# Reshaping a nanobody interface on a GNAT acetyltransferase

The target, a GNAT-family acetyltransferase domain from Ditylenchus destructor: MMNFQVWPGIDTYTGVYCTFAFGAFIEEKADETTLEQLVGAIALNDVVPFRREEYTRILNDDAEKYGYITYFLTHPDTKYRGQGIGSNLYRKVLAEYKKRFKRNKYGLFLDVGQRKLEQKKMYEHLGLRKVGEFGYGESDVDDVYAITWNTS

The starting nanobody: QVQLVESGGGLVQAGGSLRLSCAASGRTYSVINVGWFRQAPGKEREFVAAIYLAFGMTYYADSVKGRFTISRDNAKNTVYLQMNSLKPEDTAVYYCAADGDPKGLDIEEEDYDYWGQGTQVTVSS

In silico complex, binder last:
């Protein structure tokens, strides 16, 4: 069925190292063989690796107190929809992050292109809220979403 | 700030194979997704295949699944489209495209910021 694999670090095309990541896999049958299809991934850095000053202003708090979700994606094929891939990946990264960094962190945040409407709906469903915007120019703006731990 | 150059197109008989290349240059660290699209005469451009470079996650249009394979060579900043069992309906100009948004595997052409010039693939019957 759906299987999850933890990765201690992800070598990316950009060379950006992630603190850890989870991949979600579903078994696919091809003739008489069974193959695993990667159907989603989520990657986290324990501290955002760039633009810390900008994110500190957006969060209105020290960005180093927050984890940064670097990648969060689900496979676009409609046959994988409705299986909770995104929410399961989020729960796993959240559980692992709290386990590793308990009491030292205040929450998580990510940024997403403003046109990614379905992704933003998913983030809100998971409990993240828009806290600001970050632009690379007038037409290249990301929304910043964050969630804060219950520390009381 | 990213340039994409396709190559490998040509004329091939039905049942044959071709391998397209998409070479990226410039600020290639901004490239997260690479996709192939195609446009036949008188038709709208349609999605063919895409790869999310960070994890190697791939997606194929139903019309090419099982016949086409998208892959990458990170050392050469190049993405390939291996096209097998070609059919006359695969005749089109093939474009590679790139997007720098890391929050999804893009299959809609409006999500791609950079486009190559296209390479002609003609499959004769």
């Amino acid at each position: 069925m759906m299987n999850f694999q933890v990765w201690p670090g992800i070598d990316t095309y950009t060379g950006v190292y992630c603190t850890f990541a989870f991949g979600a896999f579903i078994e696919e049958k091809a003739d008489e063989t069974t193959l695993e299809q990667l159907v989603g991934a989520i990657a986290l850095n324990d501290v955002v690796p760039f633009r810390r000053e900008e994110y500190t202003r957006i969060l209105n708090d020290d960005a180093e107190k927050y984890g940064y979700i670097t990648y969060f994606l689900t496979h676009p094929d409609t046959k994988y929809r409705g299986q909770g891939i995104g929410s399961n990946l989020y729960r796993k990264v959240l559980a692992e992050y709290k386990k590793r960094f308990k009491r030292n962190k205040y929450g998580l945040f990510l940024d997403v292109g403003q046109r990614k409407l379905e992704q933003k709906k998913m983030y809100e469903h998971l409990g993240l809220r828009k806290v600001g915007e970050f632009g690379y120019g007038e037409s290249d703006v990301d929304d910043v979403y964050a969630i804060t731990w219950n520390t009381s | 700030q990213v340039q994409l150059v396709e190559s490998g197109g040509g004329l091939v008989q039905a049942g044959g194979s071709l391998r397209l290349s998409c070479a990226a240059s410039g600020r290639t660290y901004s490239v997260i997704n690479v996709g192939w699209f195609r446009q036949a005469p008188g038709k709208e451009r349609e999605f063919v295949a895409a790869i999310y470079l960070a994890f190697g996650m791939t997606y194929y249009a139903d019309s090419v699944k099982g016949r086409f394979t998208i892959s990458r060579d990170n050392a050469k900043n190049t993405v390939y489209l291996q096209m097998n069992s070609l059919k006359p309906e695969d005749t089109a100009v093939y474009y590679c495209a790139a997007d720098g948004d890391p929050k999804g595997l893009d299959i809609e052409e409006e999500d791609y910021d950079y486009w190559g010039q296209g390479t002609q693939v003609t499959v004769s019957s």

The site centres on the target's strand from Tyr68 to Thr74. The nanobody's CDR2 covers target Tyr71 and Leu73, CDR1 lies by Tyr13 and Thr14, and CDR3 reaches Asp111 and Lys116. Both chains are numbered sequentially, without an antibody scheme.

All structures and binding effects here are computed, not measured. Each round changes the reference, the best nanobody so far.

## CDR3 and CDR2 around the central strand

Round 1 combines P102R and D113A, and predicted binding is stronger. Binder Pro102 packs against target Tyr71, whereas arginine also reaches Thr70 and forms a backbone hydrogen bond with Phe72. Binder position 113 has no lasting contact either way. The added contacts plausibly help, though this round cannot separate the changes. Both enter the reference.

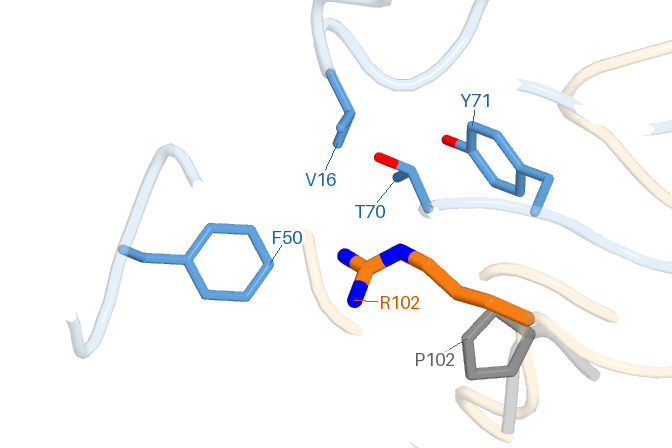
P102R beside target Val16, Phe50, Thr70 and Tyr71, with the old side chain gray, the new one orange and target residues blue. Here and below, any dashes link polar atoms that lie close in one sampled model; the text follows the consensus of the predictions, so the two can differ.

Round 2 makes D101N, and the modelled interaction gets stronger. Binder Asp101 gives up a salt bridge to target Lys116, against which asparagine simply packs. The contacts do not explain the gain, although binder Asp106 and Asp111 also pair with that lysine, so more negative charge may be unnecessary. Asn101 is kept.

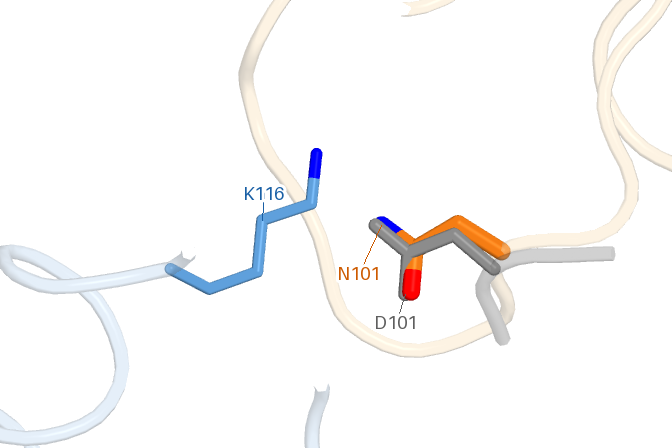
D101N next to target Lys116.

Round 3 pairs M57Q with D111Q and is predicted to bind far worse. In the reference, binder Met57 lies against target Leu38, Val39, Leu73 and His75, while binder Asp111 forms salt bridges with Arg115 and Lys116. The variant cannot be placed reliably, so either lost hydrophobic packing or lost charge pairing could be responsible.

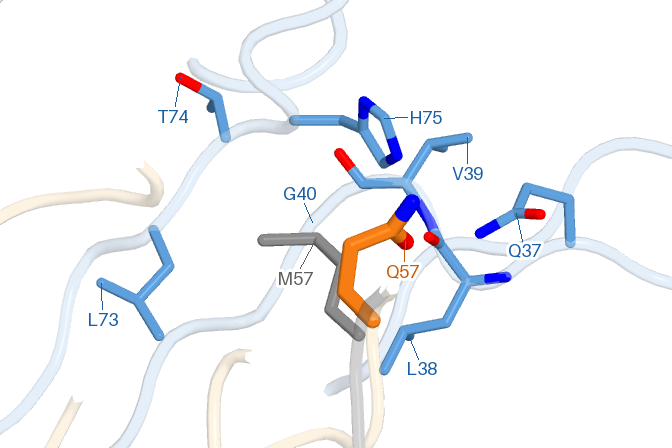
M57Q, overlaid on the earlier pose, near target Leu38, Val39, Leu73 and His75.

In round 4, D99G makes predicted binding much weaker. Neither residue holds a contact with the target, yet binder Arg102 loses Tyr71 and its backbone bond to Phe72, pairing with target Asp142 instead. Asp99 may support the shape of CDR3, which a flexible glycine would loosen.

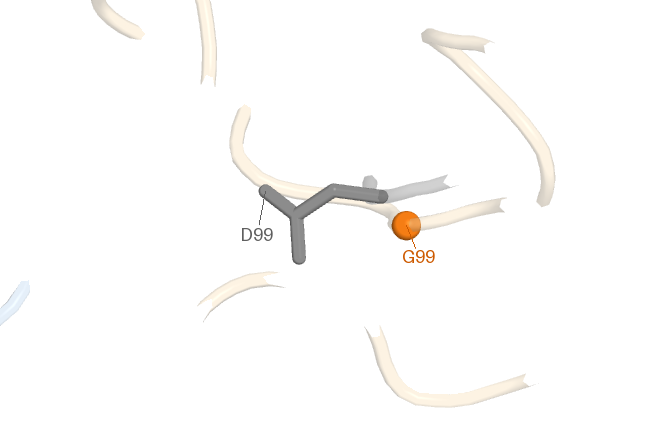
D99G, with no target residue near enough to draw.

## CDR1, the hydrophobic patch and the CDR3 turn

Round 5 brings Y29N and F55L, which together are predicted to be harmful. Binder position 29 only grazes target Thr14, before and after. Leu55 retains the phenylalanine's contacts with target Ala41, Tyr71 and Leu73 and adds Trp7, but neighbouring binder Ala54 loses Tyr71. An aromatic ring may fill this patch better, though neither change is isolated.

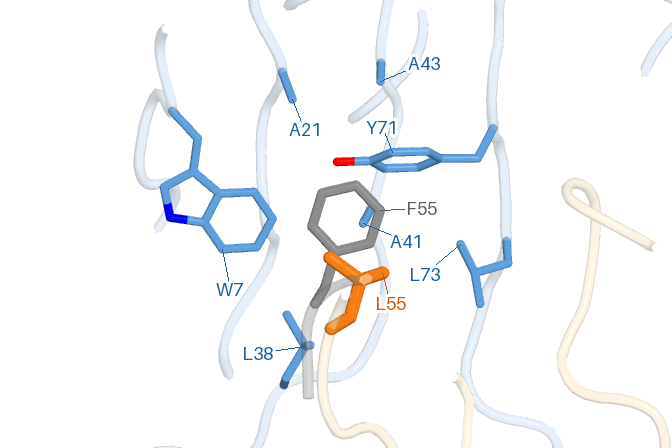
F55L among target Trp7, Ala41, Tyr71 and Leu73.

With G104I in round 6, the modelled interaction gets much weaker. Binder Gly104 skims target Phe72, Leu73 and Gln119. Isoleucine packs against Gln119, but the hydrogen bonds from binder Arg102 and Lys103 to the backbones of target Phe72 and Asp111, respectively, disappear. A side chain here probably displaces the loop.

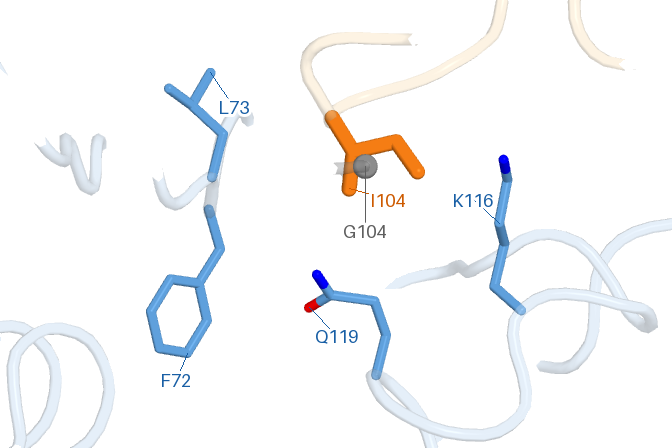
G104I near target Phe72, Leu73, Lys116 and Gln119.

Round 7 tries M57L and G104Q, and predicted binding is far weaker. Binder Leu57 keeps target Leu38 and Leu73 but misses Val39 and His75. Gln104 meets target Gln119, while binder Lys103 loses its bond to the Thr70 backbone. This fits crowding at 104, although the shorter reach of leucine may contribute.

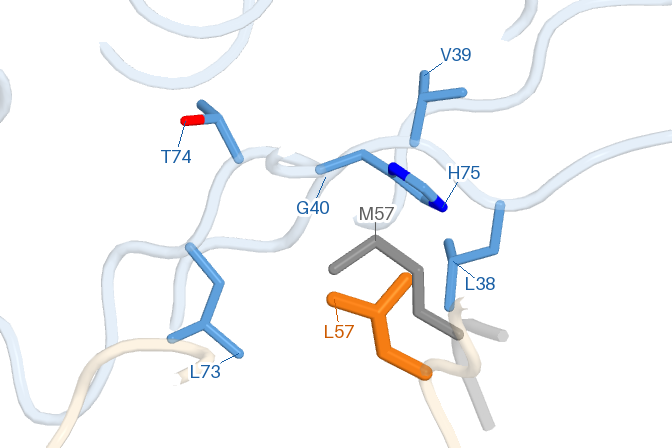
M57L facing target Leu38, Val39, Leu73 and His75.

The change in round 8, I32L, is predicted to be harmful. Both binder side chains rest on target Thr14, so the contacts offer no explanation. Isoleucine's branching close to the backbone may suit CDR1 better.

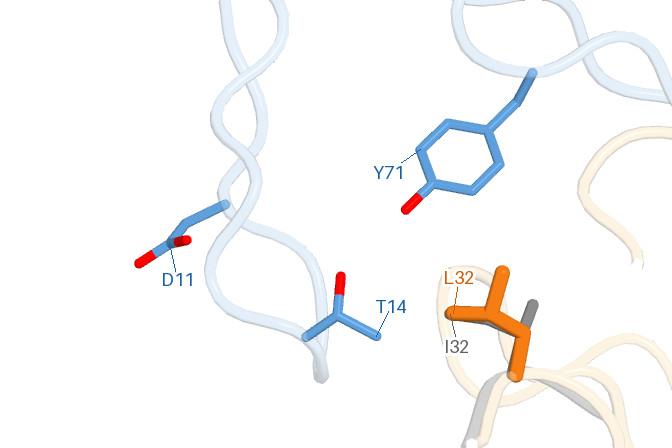
I32L near target Asp11, Thr14 and Tyr71.

Round 9 makes Y29S, and the nanobody is predicted to bind better. Binder Tyr29 only brushes target Thr14, and serine makes no persistent contact in this model. No new interaction explains the gain; perhaps the large ring is an encumbrance at this edge. Ser29 joins the reference.

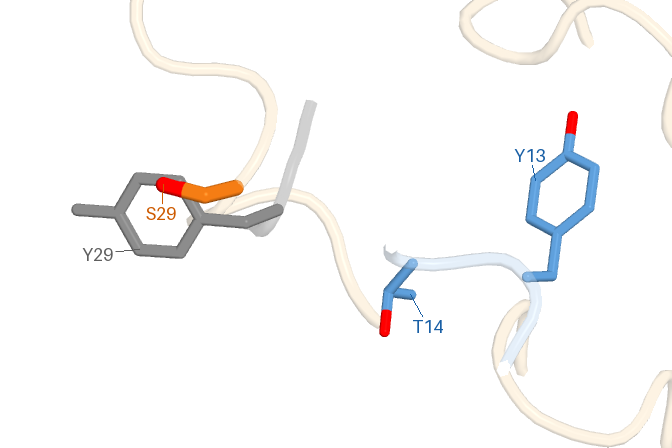
Y29S beside target Tyr13 and Thr14.

## CDR3 against target Tyr71 and its surroundings

Round 10 combines R102G and D106S, and predicted binding becomes much weaker. Glycine gives up the packing of binder Arg102 on target Tyr71, and serine reduces the salt bridge from binder Asp106 to target Lys116 to a faint contact. Either loss could matter.

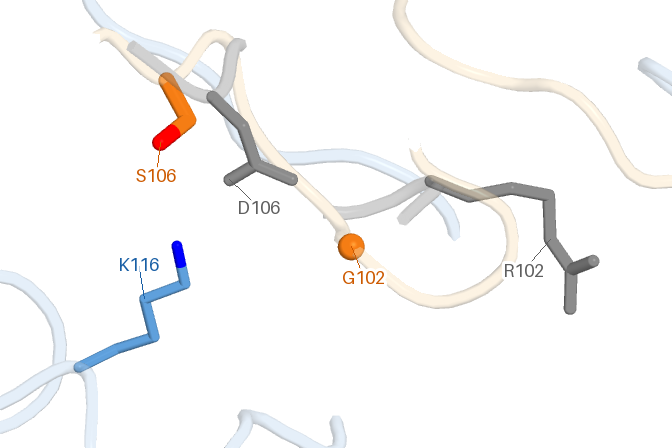
R102G and D106S, with the old binder overlaid on the new pose, and target Lys116.

Round 11 restores the starting proline through R102P, which is predicted to be very harmful. Binder Pro102 now hardly reaches target Tyr71, and it lacks a backbone NH to offer the strand. Because Ala113 remains, this suggests that arginine contributes to the gain in round 1.

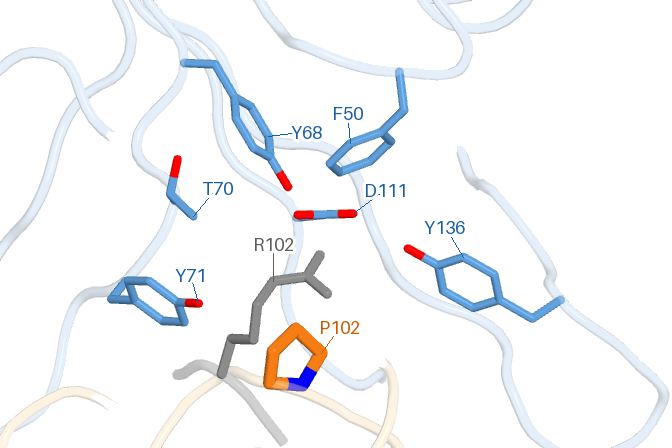
R102P near target Phe50, Thr70, Tyr71 and Asp111.

In round 12, I32F with R102L is predicted to bind much worse. Binder Phe32 keeps target Thr14 and adds Val16, and Leu102 still packs on Tyr71, but binder Lys103 loses target Phe72. Hydrophobic contact alone seems insufficient, though either change could be the cause.

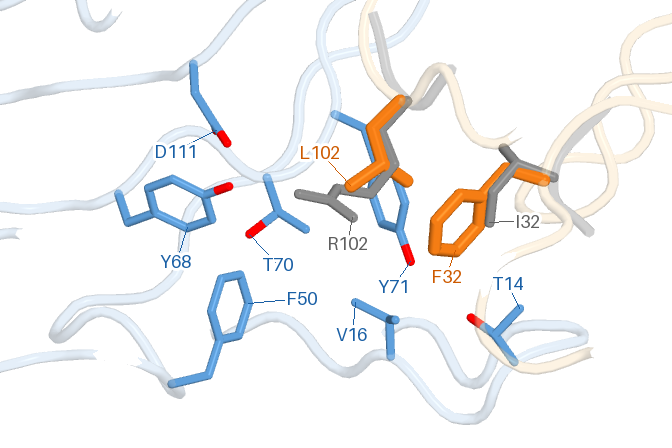
R102L and I32F with target Thr14, Val16, Phe50 and Tyr71.

Round 13 introduces A54G and K103R, and the modelled interaction gets far weaker. Binder Ala54 packs on target Thr12 and Tyr71, whereas glycine only skims Ile10 and Thr12. Arg103 preserves the lysine's salt bridge to target Asp111 and adds a bond to the Ile69 backbone, but loses Phe72 and Leu110. Keeping the charge may not preserve the fit, and the missing methyl at 54 may also count.

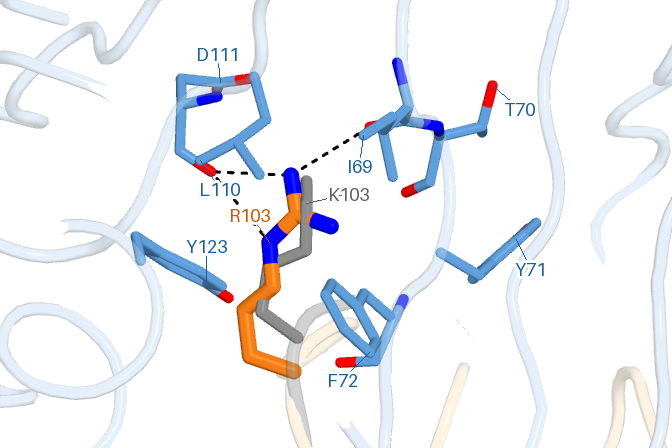
K103R among target Ile69, Thr70, Phe72, Leu110 and Asp111.

For G104R and I107Y in round 14, predicted binding is much weaker. The reference has binder Gly104 close to the central strand and Ile107 against target Pro76. No dependable binding arrangement emerges for the variant, so crowding by either larger side chain is only a guess.

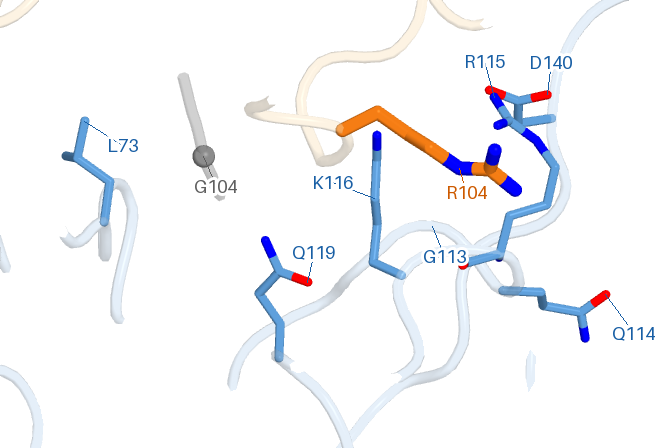
G104R, overlaid on the earlier pose, near target Leu73, Arg115, Lys116 and Gln119.

Round 15 makes R102Q and is predicted to bind worse. Glutamine still packs against target Tyr71, and the penalty is smaller than with proline. The contacts leave the loss unexplained, but arginine's length or its positive charge near target Asp111 may help.

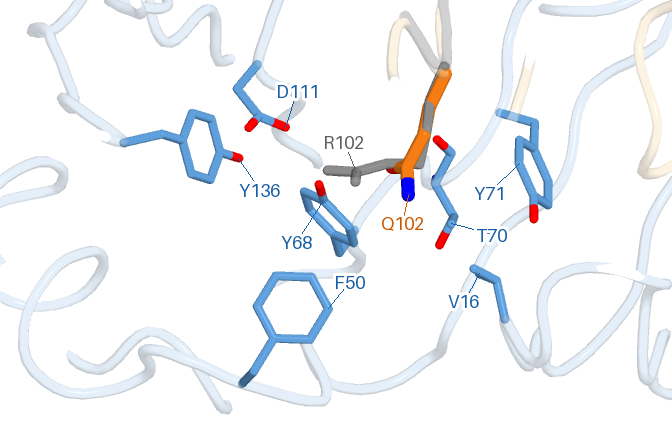
R102Q near target Phe50, Tyr68, Tyr71 and Asp111.

## CDR2 along target Tyr71 to Asp77

Round 16 pairs Y52N with A54V, and predicted binding is stronger. Binder Asn52 keeps the tyrosine's contact with target Leu73 but releases Tyr71. Val54 presents a larger hydrophobic group to target Thr12 and Tyr71. Shrinking one side chain may make room for the other, although neither is tested alone. Both enter the reference.

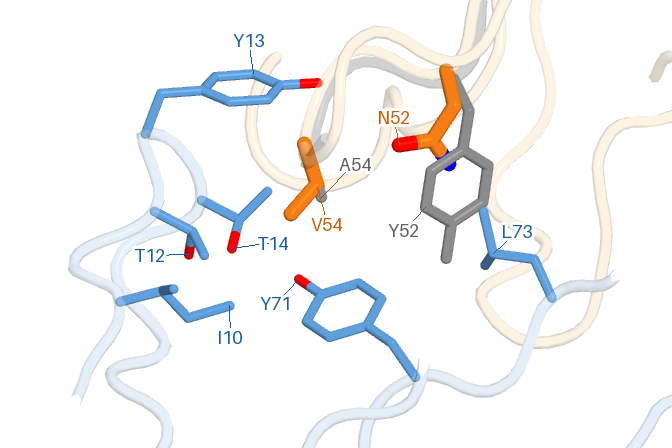
A54V and Y52N beside target Thr12, Tyr71 and Leu73.

Round 17 tries Y59H and G104M, a pair predicted to be strongly harmful. Binder His59 retains the tyrosine's contacts with target His75, Pro76 and Asp77. Met104 leaves the glycine's place by Phe72 and Leu73 for Pro76, and binder Lys103 loses its salt bridge to target Asp111. Disruption from position 104 again seems the likelier cause.

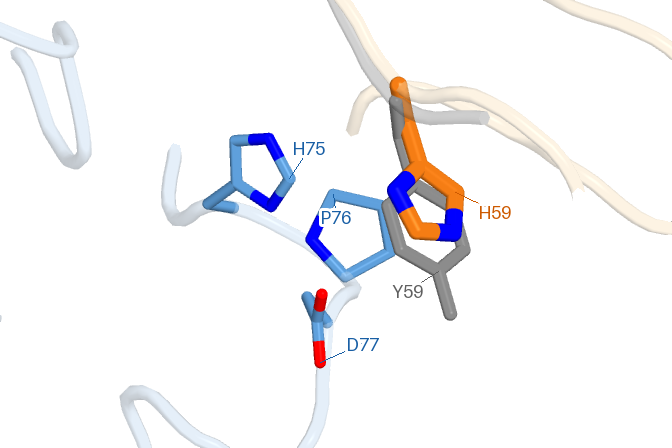
Y59H against target His75, Pro76 and Asp77.

## The whole interface

The best design is the reference from round 16, carrying Y29S, Y52N, A54V, D101N, P102R and D113A. It is predicted to bind far better than the start, with a confidently modelled interface.

Its sequence: QVQLVESGGGLVQAGGSLRLSCAASGRTSSVINVGWFRQAPGKEREFVAAINLVFGMTYYADSVKGRFTISRDNAKNTVYLQMNSLKPEDTAVYYCAADGNRKGLDIEEEDYAYWGQGTQVTVSS

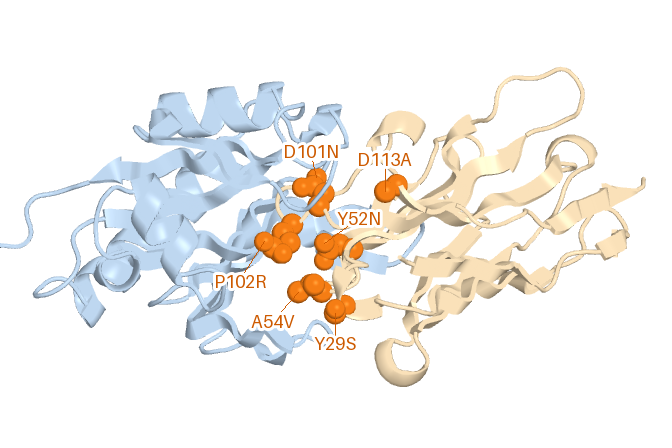
The final complex, with the target pale blue, the binder pale orange and side chains that differ from the start as orange spheres.

The predictions favor a CDR3 fitted closely to the target's central strand. Binder Arg102 packs on Tyr71 and bonds to the Phe72 backbone, while Lys103 pairs with target Asp111. Asp99 appears to support this loop and Gly104 to let it sit close. Binder Asp106 and Asp111 meet the positive patch at target Arg115 and Lys116, yet position 101 does better as neutral asparagine.

In CDR2, the favored design places hydrophobic Val54, Phe55 and Met57 over the surface around target Tyr71 and Leu73, with compact Asn52 alongside and Tyr59 on the Pro76 loop. Support for these comes from paired changes, so their individual roles remain uncertain. Near target Thr14, CDR1 does best with a small serine at 29 and isoleucine at 32.

The models argue against glycine at 99, replacing Arg102 and adding bulk at 104, where new contacts seem to cost the loop its existing bonds.